Engineer: The target is the phosphocarrier protein from Salipaludibacillus.

Target sequence: MKVQKVIQVKDPFSVPAILSFVHLCSQYASDVYMYKGTIAYNPKCVLGAVQVMILLKESDEVTLIAEGSDAEEALGHIEEFFLSSCSPPVLKES

Starting binder: SSSSKEEAIEQYEELADTYDYLLDKIKKLKEEEEEESEEIIERLESFLAEISKEKEELEEEILASA

A model of the two together, with the target as the first chain:
Amino acid sequence: MKVQKVIQVKDPFSVPAILSFVHLCSQYASDVYMYKGTIAYNPKCVLGAVQVMILLKESDEVTLIAEGSDAEEALGHIEEFFLSSCSPPVLKES
Amino acid sequence: SSSSKEEAIEQYEELADTYDYLLDKIKKLKEEEEEESEEIIERLESFLAEISKEKEELEEEILASA
């Protein structure tokens, strides 16, 4: 099963967030690829995640591709991670 | 019983390897002296600072579980 999503990244991850992201991705059996432009990075290791974060600028897009038996679940949780870590909480606060 | 300490050690080692890689990358970019590289160098140096801080926090966590 192959799932693809495009996510607009507000800010690059902090190092603690990168560590959490790597561990999240590593819990899934699916292969995961992060694309910035035409270059693919493997987020299941710290260096891969850091390399993509170096290239990100405000409002950049990252394409996520997951392929495997748990690809849909993996991408769903990864997307949630991006929304909570890269995009600050919704601006409309009570 | 010691899995969280082992995870912290593994994270520390991964960050140390990443630190060395980024430091070497910064050195090479500075030797090129290209203006386009200045923004990337600043980002890399910011990452190095964050990595150093996280390594210290992990080290404290590891020592606390000793």

The structures and outcomes discussed here are a model's predictions rather than measurements, and real binding may differ.

What does E39D do? E39, on the binder's second helix, forms a salt bridge with target K57.

Analyst: The model finds binding about as likely as before, so the starting design remains the running best. D39 has no steady contact, and binder L22 leaves target V50 while binder Q11 meets target L19. The salt bridge appears dispensable.

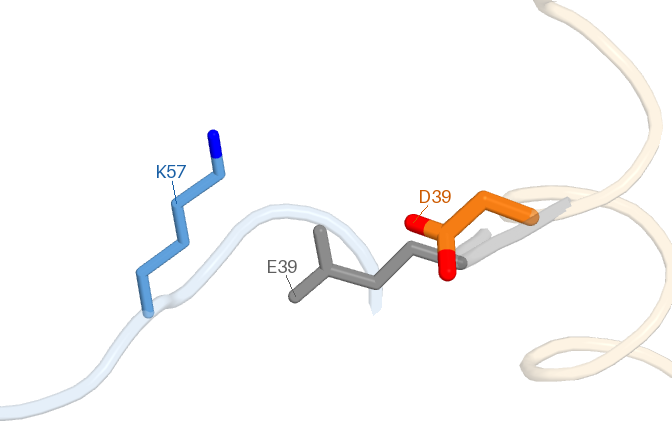
E39D near target K57, with the old side chain gray, the new one orange and target residues blue. Here and below, any dashes link polar atoms that lie close in one sampled model; the description keeps to bonds found in a majority of the models.

Engineer: And R43Q? Binder R43 hydrogen-bonds to the backbone of target L56 and rests against K57.

Analyst: This variant is less likely to bind, by the model, so R43 stays. No reliable pose emerges. Arginine's reach and hydrogen-bond donors may suit that backbone better than the shorter, neutral glutamine.

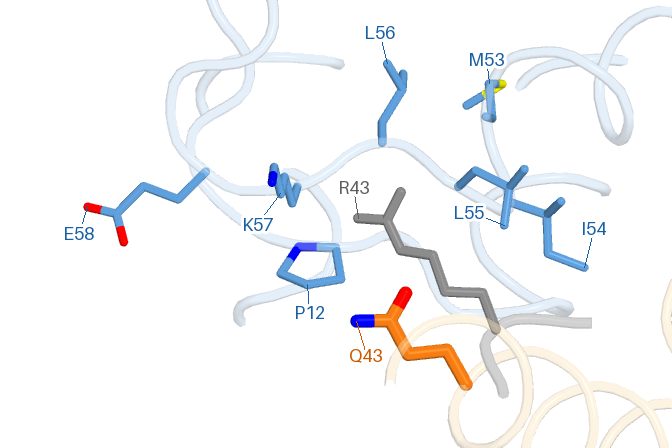
R43Q among target residues including M53, L56 and K57.

Engineer: What about E50D/E54D? Both binder glutamates touch target V15. E50 also hydrogen-bonds to its backbone, and E54 reaches target L19.

Analyst: Predicted binding becomes less likely, and both edits are dropped. The binder's placement is uncertain. Aspartate keeps the charge, so lost reach at either position is a plausible cause.

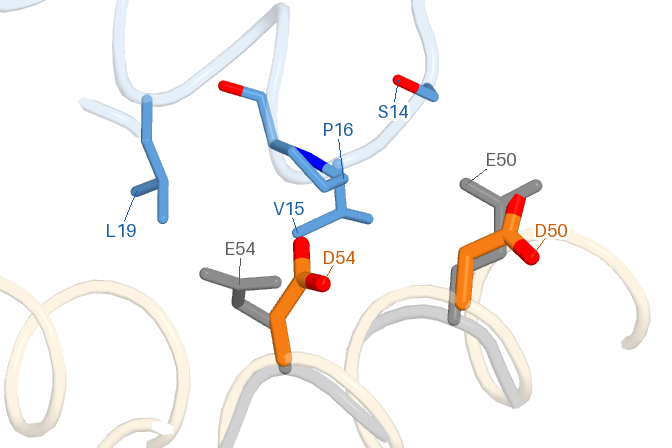
E50D/E54D laid onto the earlier pose, near target V15 and L19.

Engineer: How does L15A/Y21F/R43E/I51V fare? Binder L15 touches target L19, Y21 touches target L47 and hydrogen-bonds to Q51, R43 meets target L56 and K57, and I51 touches target V15.

Analyst: The model rates it less likely to bind, and it is set aside. It has no dependable pose. Smaller hydrophobic side chains, a missing hydroxyl or the reversed charge could each contribute.

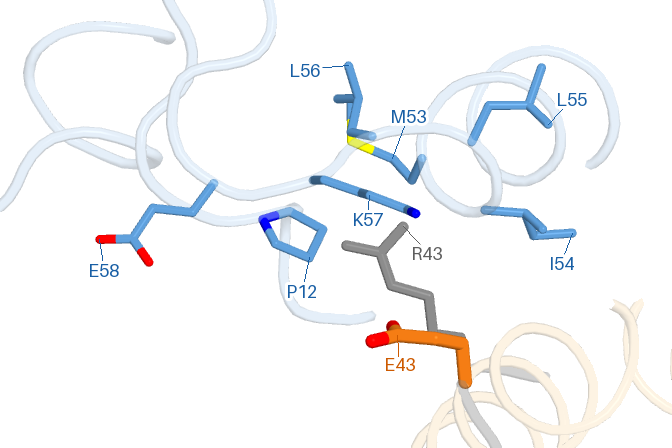
R43E laid onto the earlier pose, near target L56, K57 and E58.

Engineer: What happens with F47Y? Binder F47, on the second helix, sits against target I18, M53 and I54.

Analyst: It is more likely to bind, by the model, and becomes the running best. Y47 keeps those contacts, adds target V15 and V50, and hydrogen-bonds to the backbone of target F13. Tyrosine probably suits this hydrophobic patch because its ring fills the space while its hydroxyl finds a polar partner. Binder R43 also gains a bond to target M53's backbone, though binder Y21 loses its bond to target Q51 and binder E54 leaves target V15.

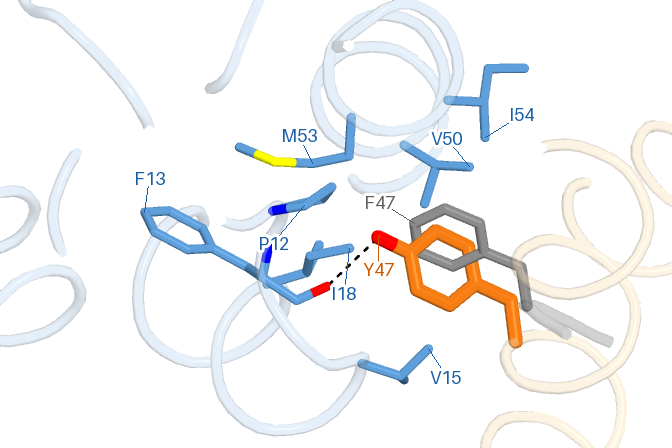
F47Y with target F13, V15, I18, V50, M53 and I54.

Engineer: And E14A/T18I/L22I/Y47I? On the binder's first helix, E14 hydrogen-bonds to target V46's backbone, T18 touches target V46 and V50, and L22 also touches V50. Y47 fills the hydrophobic patch.

Analyst: Binding is far less likely in the model, so none is kept. With no trustworthy pose, I suspect the loss of tyrosine's ring and hydroxyl, but cannot separate it from the other edits.

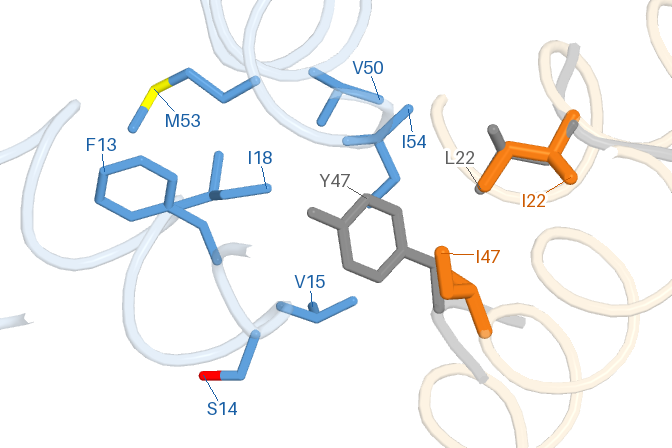
Y47I and L22I near target F13, V50 and I54.

Engineer: What about E45R, at a second-helix position with no steady target contact?

Analyst: The predicted chance of binding is essentially unchanged, and E45 stays. Arginine finds no partner on the target either, which probably explains why reversing the charge matters little.

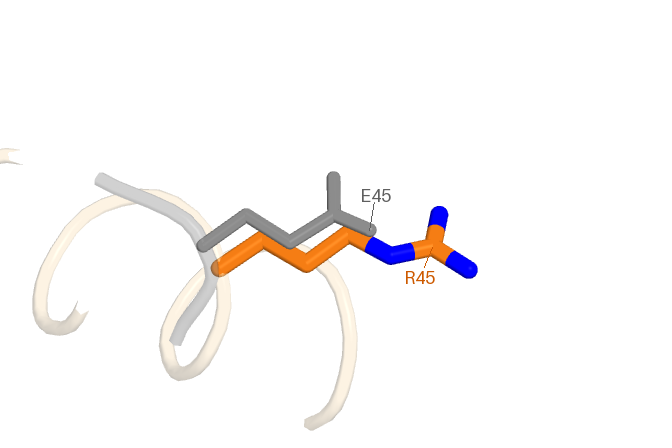
E45R, with no target residue close enough to draw.

Engineer: How about E50Y? Binder E50 lies against target V15 and hydrogen-bonds to its backbone.

Analyst: By the model, this is less likely to bind, so E50 remains. Y50 touches target V15, P16 and L19 but lacks the hydrogen bond. Binder L15 and T18 gain contacts with target V46 and L47, while binder L22 leaves target V50 and R43 loses its backbone bonds to target M53 and L56. The added packing seemingly cannot repay those losses.

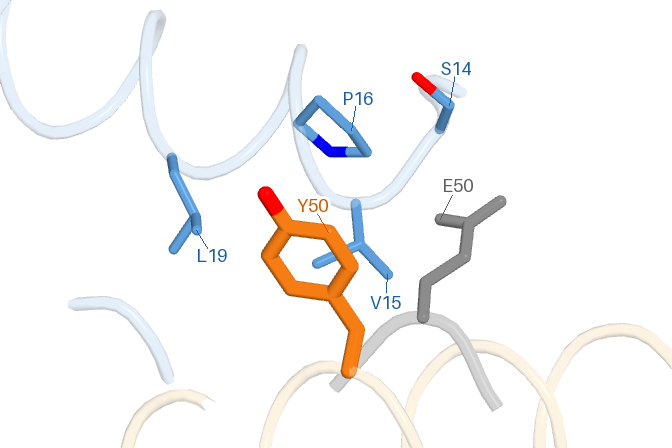
E50Y beside target V15, P16 and L19.

Engineer: And Y21N/L22K/E36I/I51L? Binder Y21 touches target L47 and Q51, L22 touches target V50, and I51 touches target V15. E36 has no steady contact.

Analyst: The variant comes out far less likely to bind and is discarded. The model cannot place it confidently. Putting polar side chains at binder positions 21 and 22 may strip away hydrophobic packing.

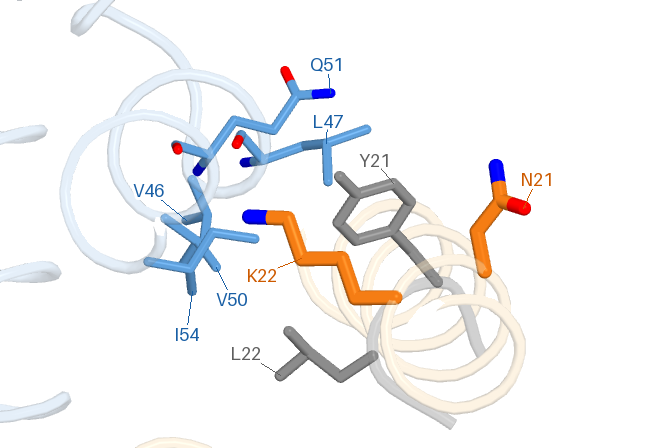
L22K and Y21N laid onto the earlier pose, near target L47, V50 and Q51.

Engineer: What of L15E/T18S/Y47F/I51R? Binder L15 grazes target L19 and V46, T18 touches target V46 and V50, Y47 bonds to target F13, and I51 touches target V15.

Analyst: The model makes binding far less likely, and the running best stands. No clear pose appears. Reverting to phenylalanine presumably costs something, and new charges facing hydrophobic residues may add to that.

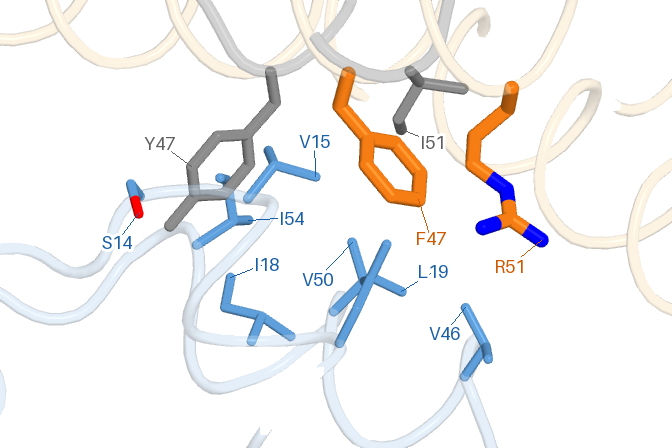
Y47F and I51R near target V15, I18 and L19.

Engineer: What does E14D/D17E do? Binder E14 touches target V46 and hydrogen-bonds to its backbone, while D17 has no steady contact.

Analyst: Together they make binding more likely, by the model, and both carry forward. D14 touches target C45 and V46 and bonds to the backbones of V46 and L47, while E17 reaches target L47. Binder T18 gains a bond to that same L47 backbone and L15 settles on target V46, although binder E50 loses its bond to target V15. The shorter aspartate may fit better where this target helix begins, but neither edit is tested alone.

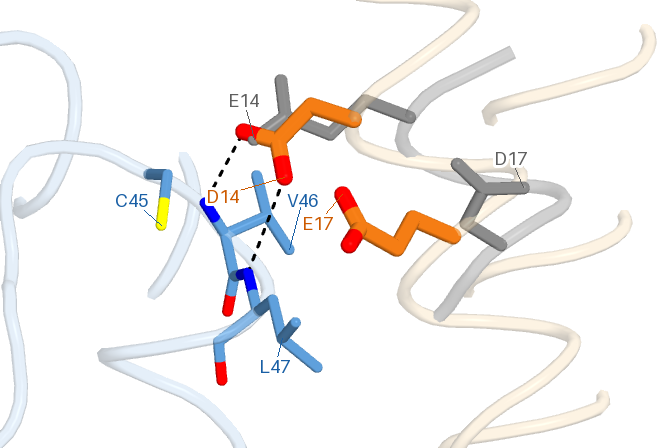
E14D/D17E beside target C45, V46 and L47.

Engineer: And D14W/E17F/Y47I/E54V? Binder D14 and E17 make the contacts just described, Y47 occupies the hydrophobic patch, and E54 touches target L19.

Analyst: This one is predicted to be far less likely to bind and goes no further. Its pose is unresolved. The side chains that bonded to target backbone from positions 14 and 47 are gone, and hydrophobic replacements apparently do not compensate.

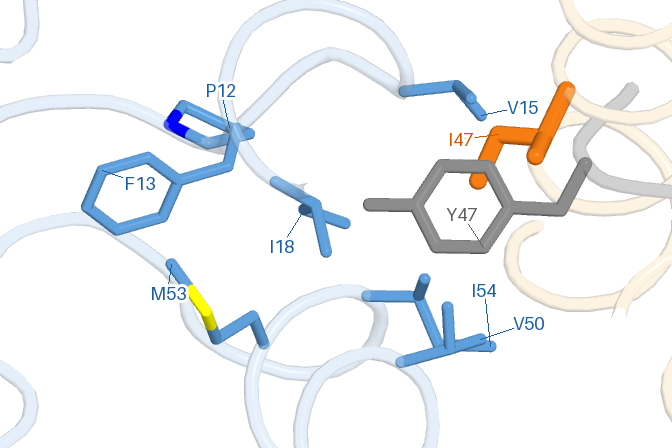
Y47I among target F13, I18, M53 and I54.

Engineer: How does D14P/E17L/R43T/L44Q fare? Binder D14 and E17 meet the target's C45 to L47 stretch, R43 bonds to the backbones of target M53 and L56, and L44 touches target I54.

Analyst: It is far less likely to bind, by the model, and is dropped. The binder sits differently, with P14 on target I54, L17 on target V15, and no steady contact from T43 or Q44. Losing backbone bonds from both helices may undo the original arrangement.

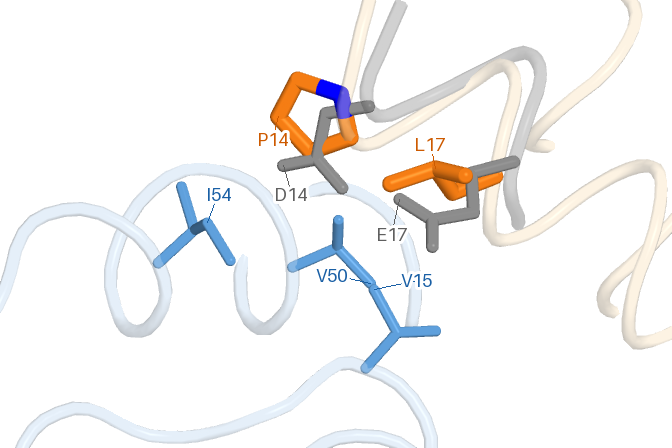
D14P and E17L near target V15, V50 and I54, with the old binder laid onto the new pose.

Engineer: What about Q11L/E13N/E34K/E60R? Binder Q11 and E13 are on the first helix, E34 in the loop and E60 on the second helix. None steadily touches the target.

Analyst: The model judges it more likely to bind, making it the running best. L11 only brushes target V46 and the others still make no steady contact, so the contacts do not explain the gain.

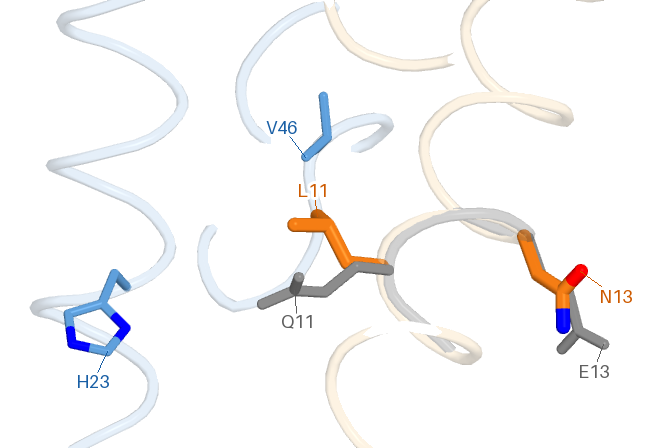
Q11L and E13N with target H23 and V46.

Engineer: And L15N/E50R? Binder L15 rests on target V46, and E50 on target V15.

Analyst: Binding becomes far less likely in the prediction, so neither is retained. There is no reliable pose to inspect. Polar asparagine may be a poor partner for valine, or arginine may fit badly beside target V15.

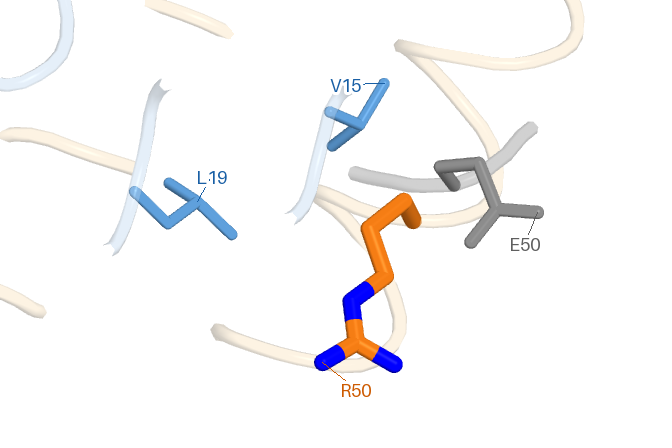
E50R near target V15 and L19.

Engineer: What does S2N do? S2, at the start of the binder's first helix, has no steady target contact.

Analyst: Binding is about equally likely, by the model, and the running best is unchanged. N2 is probably too remote from the target to matter.

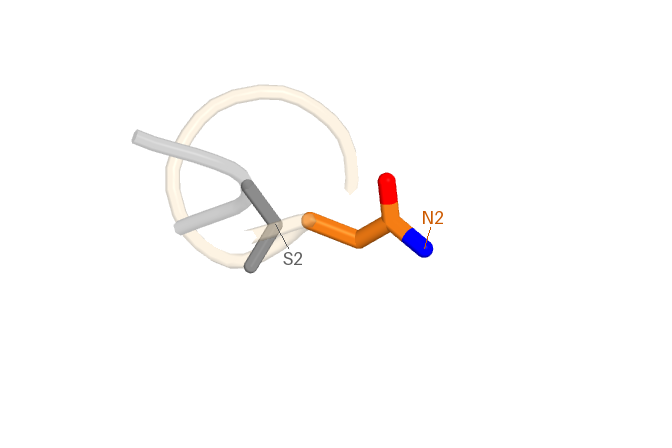
S2N, with no target residue near enough to show.

Engineer: How about L15I/L22K/L44Y/Y47Q? Binder L15, L22 and L44 touch target V46, V50 and I54 respectively, and Y47 fills the hydrophobic patch.

Analyst: The model finds this far less likely to bind, and it is rejected. No convincing placement emerges. Lysine and glutamine plausibly suit this nonpolar surface poorly, though no single edit can be blamed.

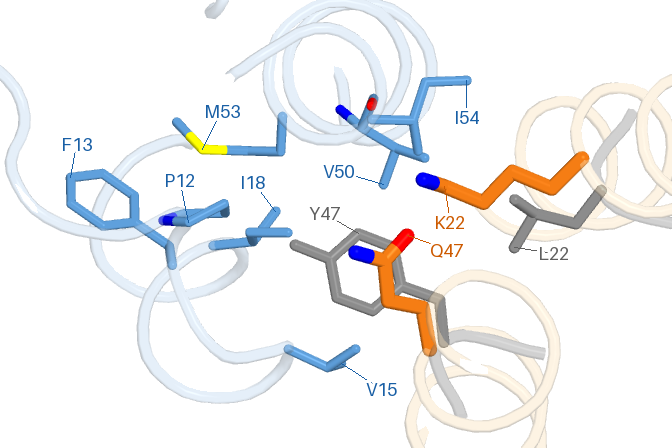
Y47Q and L22K laid onto the earlier pose, near target I18, V50 and I54.

Engineer: And E17Q/L22K/E50L? Binder E17 just grazes target L47, L22 touches target V50, and E50 touches target V15.

Analyst: Predicted binding is far less likely, so the running best holds. The pose is again uncertain. Every variant containing L22K fares badly, hinting that charge is unwelcome there, but that edit never comes alone.

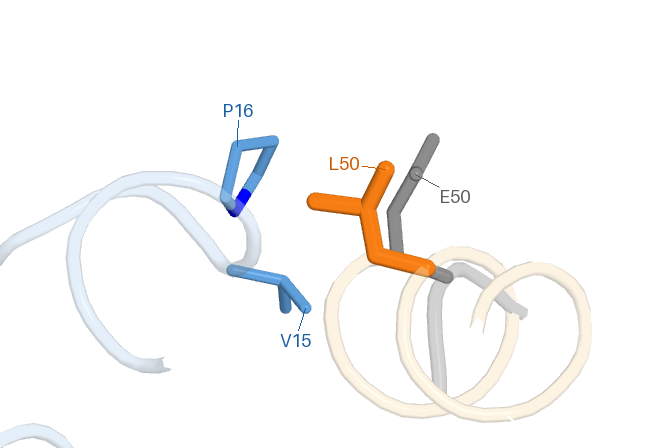
E50L laid onto the earlier pose, beside target V15 and P16.

Engineer: What happens with S2N/E35P/L44I? Binder S2 and E35 have no steady target contact, and L44 touches target I54.

Analyst: This variant is more likely to bind, by the model, and all three edits are kept. I44 still touches target I54, while N2 and P35 make no steady contact. Binder L22 gains target I54, R43 gains target P12, and E50 regains its bond to target V15's backbone. Since S2N alone changes little, isoleucine may adjust the packing, or proline may steady the start of the second helix.

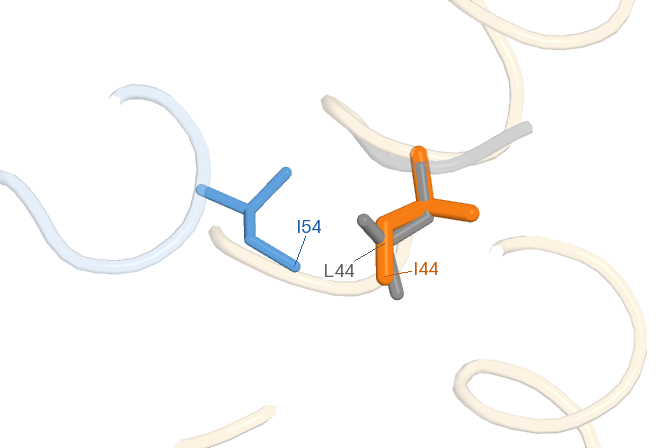
L44I beside target I54.

Engineer: Which design is best overall?

Analyst: That one, which the model finds far more likely to bind than the start, with a confidently predicted interface. It carries S2N/Q11L/E13N/E14D/D17E/E34K/E35P/L44I/F47Y/E60R.

Final binder: SNSSKEEAIELYNDLAETYDYLLDKIKKLKEEEKPESEEIIERIESYLAEISKEKEELEREILASA

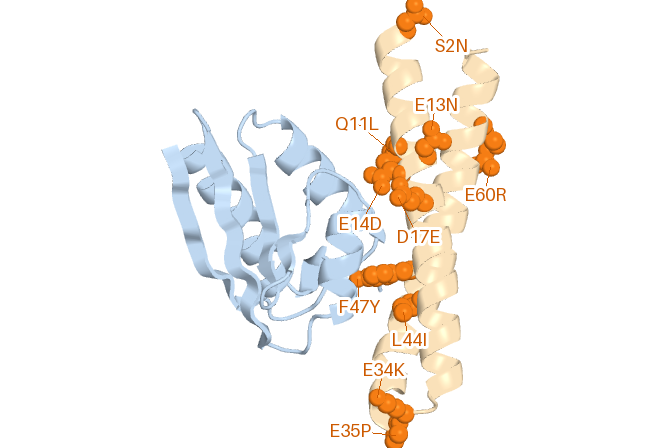
The final complex, with the target pale blue, the binder pale orange and side chains that differ from the start as orange spheres.

Engineer: So what does this target want from a binder?

Analyst: The predictions favor hydrophobic packing bordered by hydrogen bonds to the target's backbone. The clearest preferences come from single edits on the binder: tyrosine at 47, covering the patch around target I18, M53 and I54 while bonding to F13; arginine at 43, reaching the backbones of target M53 and L56; and glutamate over tyrosine at 50, beside target V15.

Combined edits suggest, less firmly, that binder D14, E17 and T18 suit the target's C45 to L47 stretch. They also favor nonpolar binder side chains at 15, 22, 44 and 51, tyrosine at 21, and glutamate's reach at 54. The predictions argue against putting charges at those nonpolar positions, removing the ring at 47, or trading backbone hydrogen bonds for hydrophobic bulk.